Q: What surface of the target, a DUF4143 domain-containing protein from Acinetobacter, does this 64-residue minibinder cover?

Target: MKTIEELGILFSSHKYRFYNEKDLQLAIEQMFIANEIPYEREVRLSNKDIIDFTVELDVGKVGVELKIDGARNALLRQINRYLSHDSIKALYVVGTPYWVNNIPIQLNNKFIYRHRILVGVF

Starting binder: NLSIEELKQVVIQIAREIEDDDESEALAVKVVKSNGVTESELEEVMNVFFPENERAMAARAAAQ

A model of the two together, with the target as the first chain:
């Protein structure tokens, strides 16, 4: 099982080519496959809550949410809902918006990890 | 165009005056972007907006 820290290294060492959020989802999925990370896509947590991925890490099930646009306040409401589910031990937010590194590091006594994808074509 | 310091004062007022959090954030971003800032400058100004917005949200929640 990989650790949170190892996952963060993989996010930062991979170059993602995408034009929209679906392309980014596919690129991230291919990274999980290439690194043998157990994952699920579009996981329904409730009637209203569908998270982009869950991955199995040493700490347990970690949610992964991807953002290429949108508002910080909207994401904070999503995070609050996602982390209210006991099955989710932590959340990783991966995205391009300017506010990704300014979201809280903790909510509901669960950690939030952030990886900002810098604008650019590789 | 407003200076970065003037923009910080504008977004503080927006955070305090606009009750709907989504409208508040959207208006702040719109105002800042209309002044031709770089993405680094947008981030700098919005780093002032978000704490004020959070204080306003907490104050409204406490009043209920």
């Amino acid at each position: 099982m990989k650790t949170i820290e190892e996952l963060g290294i993989l996010f930062s060492s991979h170059k993602y080519r995408f034009y929209n959020e679906k392309d980014l989802q596919l690129a991230i999925e291919q990274m999980f496959i290439a690194n043998e990370i157990p994952y699920e896509r579009e996981v329904r947590l409730s009637n209203k809550d569908i998270i982009d991925f869950t991955v199995e890490l040493d700490v347990g099930k970690v949610g992964v949410e991807l953002k290429i646009d949108g508002a910080r306040n909207a994401l904070l409401r999503q995070i609050n809902r996602y982390l209210s589910h006991d099955s989710i031990k932590a959340l990783y937010v991966v995205g391009t918006p300017y506010w990704v590194n300014n979201i809280p590091i903790q909510l509901n006594n669960k950690f939030i990890y952030r990886h900002r994808i810098l604008v650019g074509v590789f | 165009n407003l200076s970065i310091e003037e923009l910080k004062q504008v977004v503080i007022q927006i955070a305090r005056e606009i009750e709907d959090d989504d409208e508040s954030e959207a208006l702040a971003v719109k105002v800042v972007k209309s002044n031709g800032v770089t993405e680094s400058e947008l981030e700098e100004v919005m780093n002032v907006f978000f704490p004020e917005n959070e204080r306003a949200m907490a104050a409204r929640a406490a009043a209920q």

A: The binder's helix 2 meets the target around A71, R72, N73 and R77, where a loop leads into a helix. Its helix 3 also reaches target R72 and N73, and extends across the target's loop residues Y98, W99 and N102 to R116 on a strand. The surface thus mixes positive charges, polar amides and aromatic rings. All structures and binding effects here are computed, and would need confirming by experiment.

Q: Is D21G+E54T in the binder harmful or helpful to the complex?

A: Very harmful, by prediction. In the starting design, D21 makes a backbone hydrogen bond with target N73, and E54 forms a salt bridge with target R72. The mutant cannot be placed reliably on the target. Glycine may loosen helix 2, and threonine lacks the charge to pair with arginine, so either could be responsible.

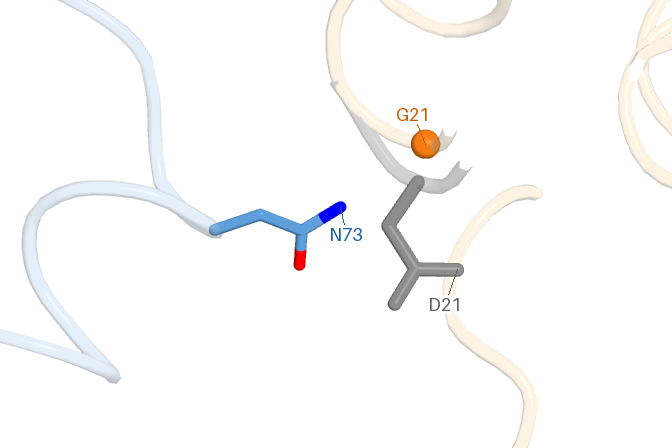
D21G beside target N73, overlaid on the earlier design's pose, with the old side chain gray, the new orange and the target blue. Each close-up shows one of several predicted models, with close polar atoms joined by dashes; the text goes by what most predictions agree on, which may be fewer bonds.

Q: Can L42V+N53H be regarded as beneficial for engaging the target?

A: No, it is predicted to be strongly detrimental. On helix 3, L42 rests against target Y98 and N53 hydrogen-bonds to target N73. The mutant has no dependable binding arrangement. Valine may fall short of the ring, while histidine may not fit where the amide does.

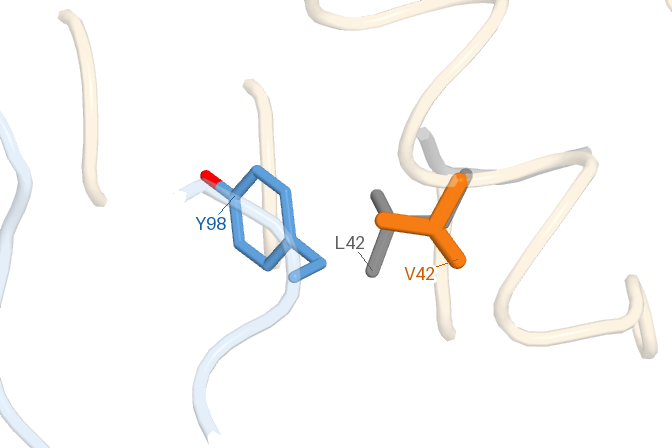
L42V with target Y98.

Q: Tell me whether the V11T+E19P mutant gains or loses affinity.

A: It gains predicted affinity and becomes the running best. Neither position 11 in helix 1 nor loop position 19 keeps contact with the target, before or after, so contacts do not explain the gain. Proline might stiffen the loop ahead of helix 2, but its effect cannot be separated from threonine's.

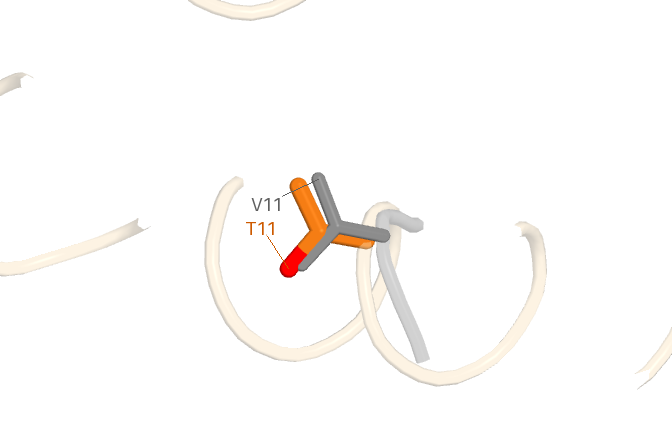
V11T, with no target residue near enough to draw.

Q: Might adding E39Q+E43Y be expected to make binding poorer?

A: Yes, much poorer binding is expected. Both helix 3 glutamates form salt bridges with target R116, and E43 now also lies against target Y98. The mutant's placement is uncertain. Losing negative charge beside the arginine is a plausible cause, as is tyrosine's bulk.

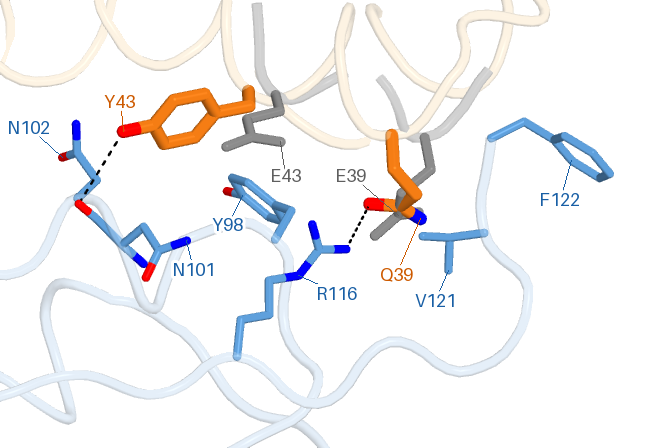
E39Q+E43Y among target residues including Y98, N102 and R116.

Q: Would one anticipate V29A+L42Y binding less well than the running best?

A: Yes, far weaker binding is predicted. V29 on helix 2 only grazes target Y98, while L42 sits against it. No convincing complex emerges for the mutant, suggesting that a smaller side chain at one position and a larger one at the other fit this ring poorly.

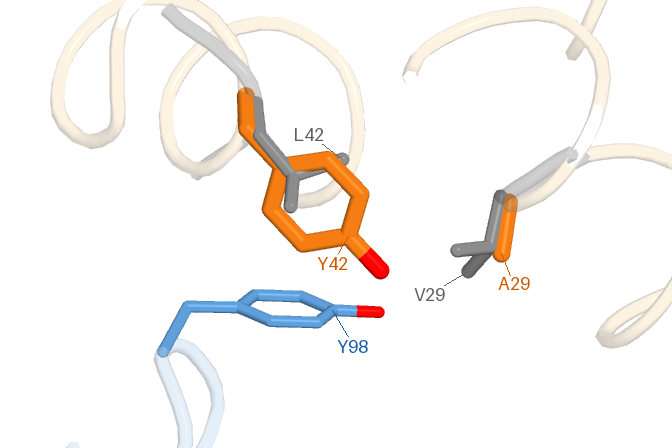
V29A+L42Y around target Y98, overlaid on the earlier design's pose.

Q: Is the effect of V29M+N47E on affinity positive, negative or null?

A: Strongly negative in the prediction. V29 lies at the edge of target Y98, and N47 on helix 3 hydrogen-bonds to target N102. The mutant's contacts cannot be assigned with confidence. Methionine may crowd the ring, and glutamate's side chain cannot donate a hydrogen bond as asparagine's can.

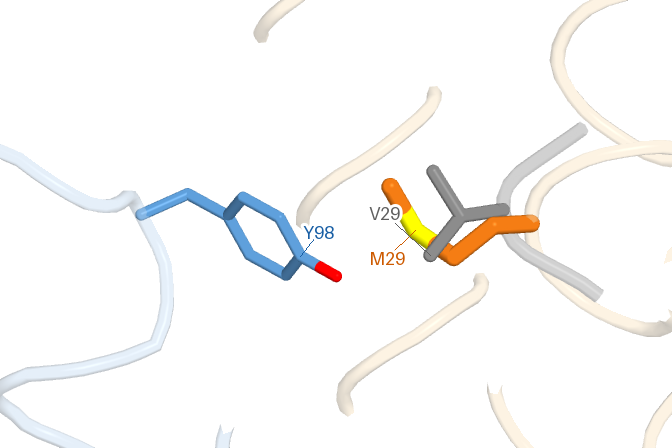
V29M with target Y98.

Q: Does Q13E+E39D harm or help the complex?

A: It is predicted to harm it. Position 13 in helix 1 has no lasting target contact in either form. D39 keeps the salt bridge that E39 makes with target R116, but binder E43 no longer leans on target Y98. That loss may matter, though neither substitution can be blamed individually.

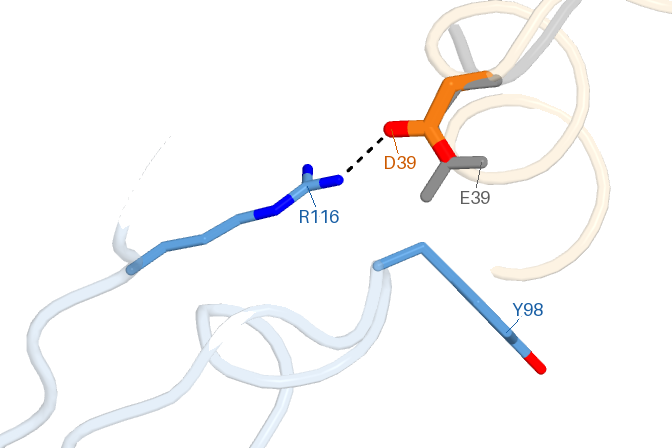
E39D with target Y98 and R116.

Q: Can L42I+N47L be considered beneficial?

A: No, it is computed to be highly detrimental. L42's contact with target Y98 and N47's hydrogen bond to target N102 give way to an ill-defined complex. Isoleucine branches closer to the backbone, which may spoil the fit, and leucine at 47 has no polar group to offer.

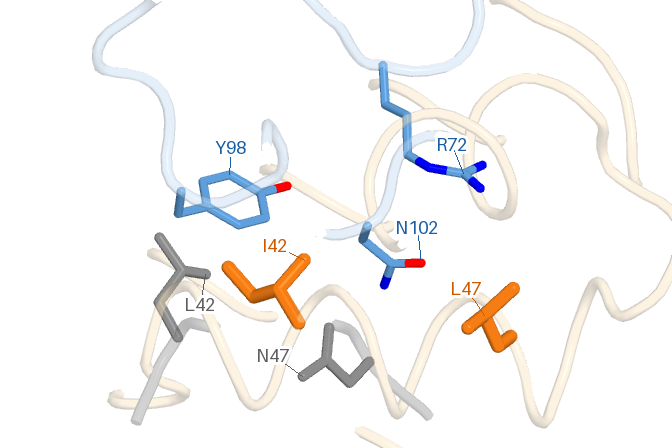
L42I+N47L with target R72, Y98 and N102, overlaid on the earlier design's pose.

Q: Does the E25M mutant gain or lose affinity?

A: It loses a great deal of predicted affinity. E25 on helix 2 nestles against target A71, R72 and N73, hydrogen-bonding to the backbone of R72 and N73 and to the N73 side chain. With methionine, no trustworthy placement remains. It has similar reach but no carboxylate, which suggests that filling the space cannot replace those hydrogen bonds.

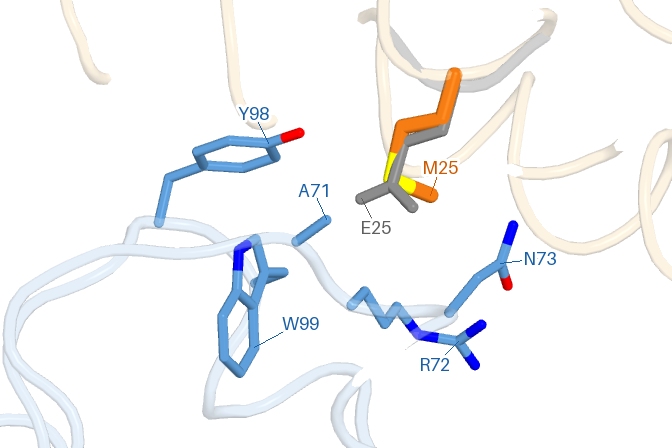
E25M with target A71, R72, N73, Y98 and W99, overlaid on the earlier design's pose.

Q: Might the Q9K mutant be expected to bind more poorly?

A: No, predicted binding is similar, and the running best keeps Q9. Neither glutamine nor lysine at this helix 1 position steadily engages the target, which may be why the added charge matters little.

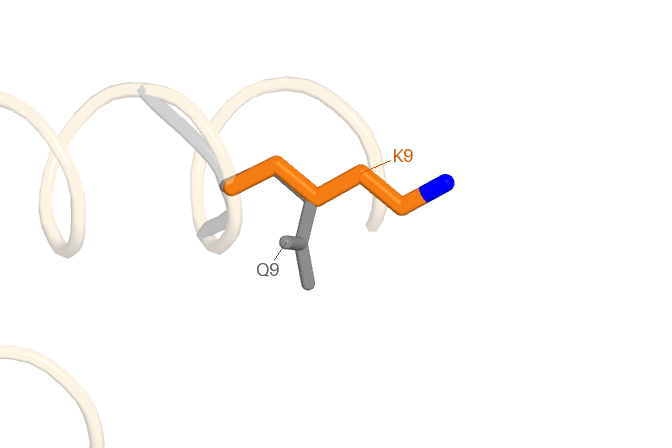
Q9K, with no target residue close enough to show.

Q: Would the D22R+F50G mutant be expected to bind less well than the running best?

A: Yes, much weaker binding is predicted. D22 on helix 2 forms a salt bridge with target R77, and F50 on helix 3 fits against target R72, Y98 and W99. How the mutant would sit is unclear. Arginine probably brings like charges together, while glycine removes the ring and may destabilize the helix.

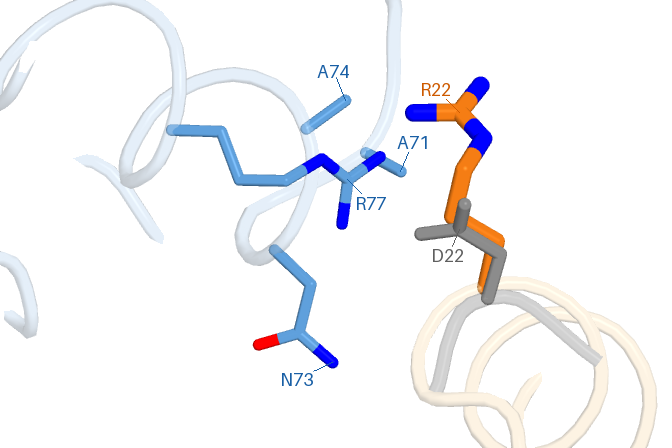
D22R with target A71, N73, A74 and R77, overlaid on the earlier design's pose.

Q: Is the effect of P51A on affinity positive, negative or null?

A: Positive, as modelled, so it joins V11T+E19P in the running best. Neither proline nor alanine here holds a target contact. Proline lacks the backbone hydrogen that helical bonding uses, so alanine may help indirectly by steadying helix 3 next to binder F50.

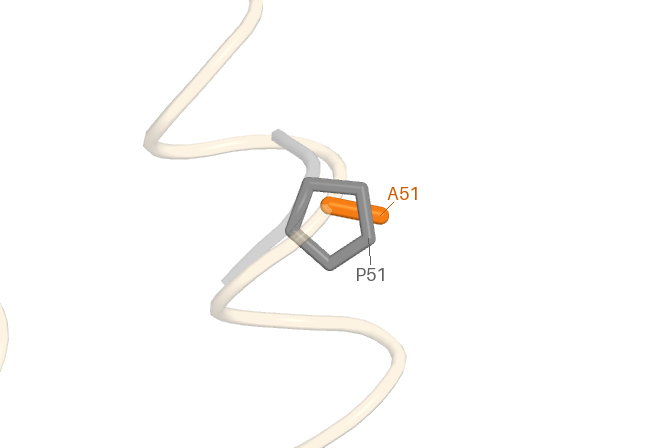
P51A, with no target residue within drawing range.

Q: Is D22S+E43Q harmful or helpful?

A: Very harmful, according to the prediction. D22 pairs with target R77, while E43 pairs with target R116 and touches target Y98. The mutant finds no reliable seat. Both replacements are polar but neutral, suggesting that charge matters at one or both positions.

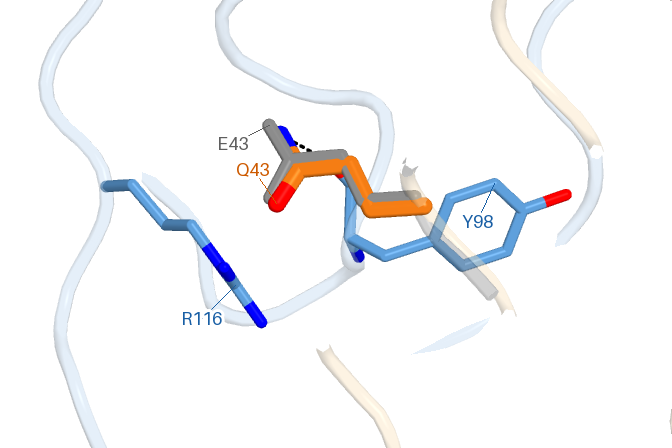
E43Q with target Y98 and R116.

Q: Can E5S be regarded as beneficial?

A: No, it is predicted to be roughly inconsequential, and it is not carried forward. Position 5 in helix 1 makes no persistent target contact either way. Binder D21 loses its backbone hydrogen bond with target N73, hinting that this bond is dispensable.

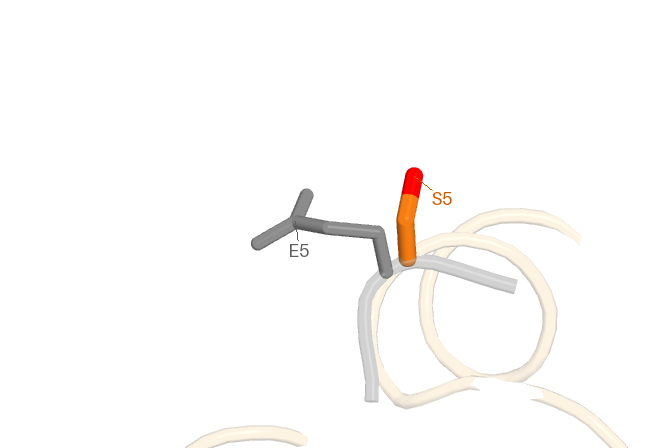
E5S, with no target residue near enough to appear.

Q: Tell me whether the E25D mutant gains or loses affinity.

A: Its predicted affinity falls sharply. E25 hydrogen-bonds to the target backbone at R72 and N73 and to the N73 side chain, whereas the mutant has no well-defined bound position. Aspartate keeps the charge but is one carbon shorter. Together with E25M, this suggests that the site needs both the carboxylate and glutamate's reach.

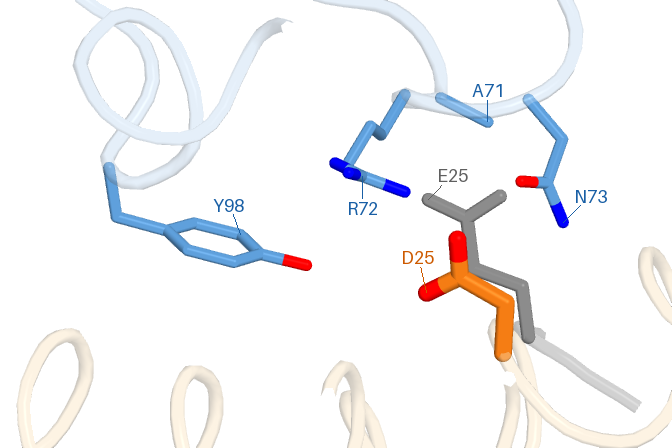
E25D with target A71, R72, N73 and Y98.

Q: Might M46Y+F50E be expected to bind more poorly?

A: Yes, far poorer binding is expected. M46 on helix 3 lies against target Y98, and F50 against target R72, Y98 and W99. The mutant's interface is unresolved. Tyrosine may be too bulky to replace flexible methionine, and glutamate probably suits the aromatic patch badly, despite the nearby arginine.

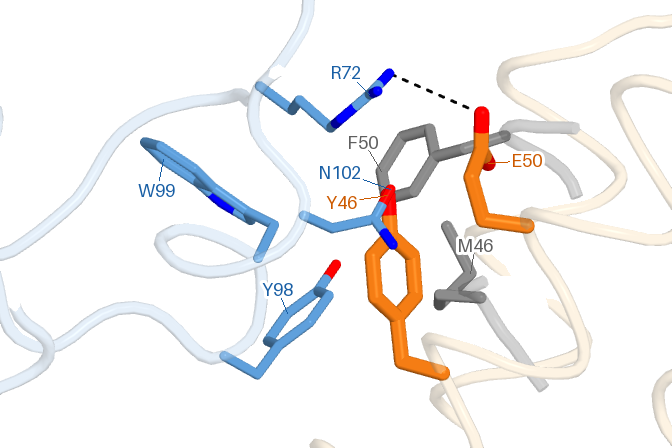
M46Y+F50E with target R72, Y98, W99 and N102.

Q: Would one anticipate F50Q binding less well than the running best?

A: Yes, a large loss is predicted. F50's fit against target R72, Y98 and W99 gives way to an uncertain complex. This substitution isolates the position, and suggests that a polar amide cannot replace a broad nonpolar face against the target's rings and flat arginine group.

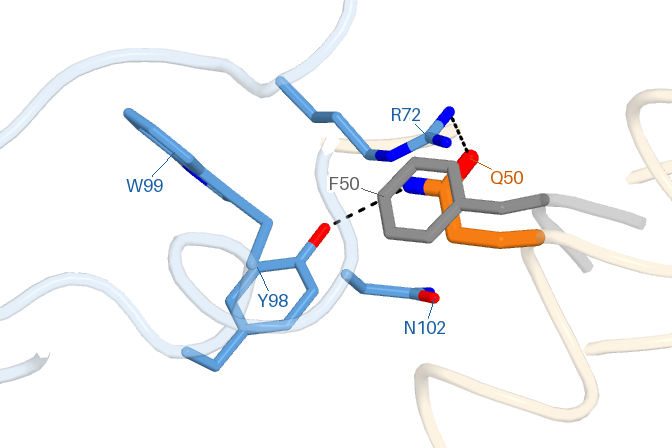
F50Q with target R72, Y98, W99 and N102.

Q: Is the effect of E39D+E54D positive, negative or null?

A: Positive for predicted affinity, and both substitutions enter the running best. By this stage E54 has no steady target contact, and D54 restores the salt bridge with target R72. D39 gives up E39's bridge to target R116, while binder F50 gains contact with target N102. Since E39D also appears in the poorer Q13E+E39D mutant, E54D is a tempting explanation, but no mutant isolates it.

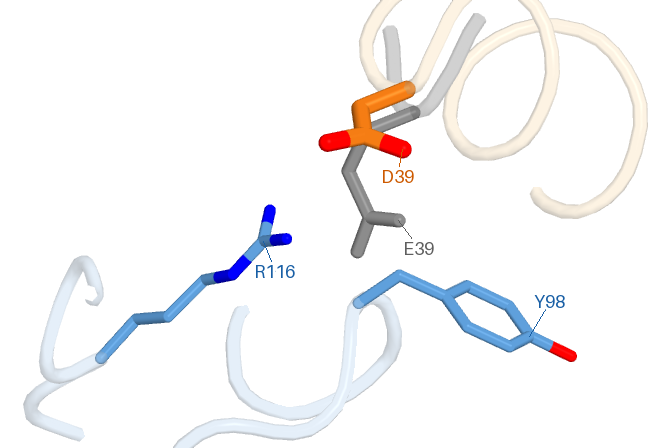
E39D with target Y98 and R116.

Q: Is V29A+F50L harmful or helpful to the complex?

A: Very harmful, as computed. L50 keeps F50's contacts with target R72 and N102 but loses target Y98 and W99. A29 settles against target Y98, which V29 only brushes. Binder D22 gains contact with target A71, E25 a hydrogen bond to target Y98, and D39 a salt bridge with target R116. However, binder D21 and E25 lose their hydrogen bonds with target N73. The interface seems to shift, with the new contacts failing to make up for the old.

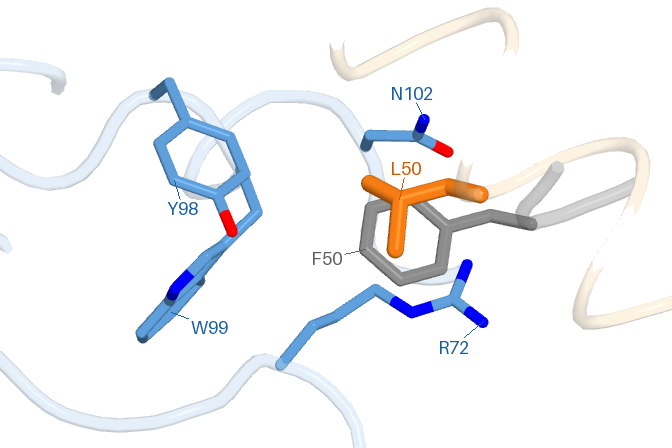
F50L with target R72, Y98, W99 and N102.

Q: Which design is best overall?

A: The one carrying V11T+E19P+E39D+P51A+E54D. It is predicted to bind far better than the start, and its interface is modelled with confidence.

Final binder: NLSIEELKQVTIQIAREIPDDDESEALAVKVVKSNGVTDSELEEVMNVFFAENDRAMAARAAAQ

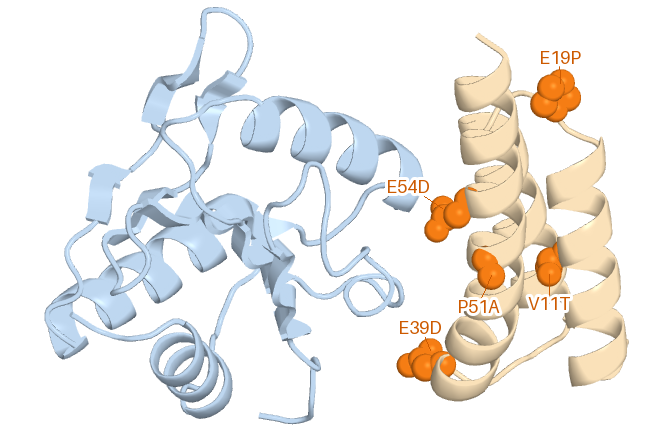
The whole final complex, with the target pale blue, the binder pale orange and side chains that differ from the start as orange spheres.

Q: What does this target want from a binder?

A: The predictions most clearly favor glutamate at binder position 25, reaching the target backbone at R72 and N73, and phenylalanine at 50, against target R72, Y98, W99 and N102. Evidence for the surrounding positions comes from paired substitutions and is less specific. It favors acidic D22, E43 and D54 facing target R77, R116 and R72 respectively, nonpolar L42 and M46 against target Y98, and the amides of N47 and N53 bonding to target N102 and N73. Away from the interface, the predictions prefer alanine to proline at 51 in helix 3, and favor T11 together with loop residue P19.

They disfavor shortening or neutralizing binder E25 and replacing F50 with a smaller or polar side chain. With the same caution about pairs, they also disfavor removing the acids at 22, 43 and 54, or reshaping the binder's side chains around target Y98.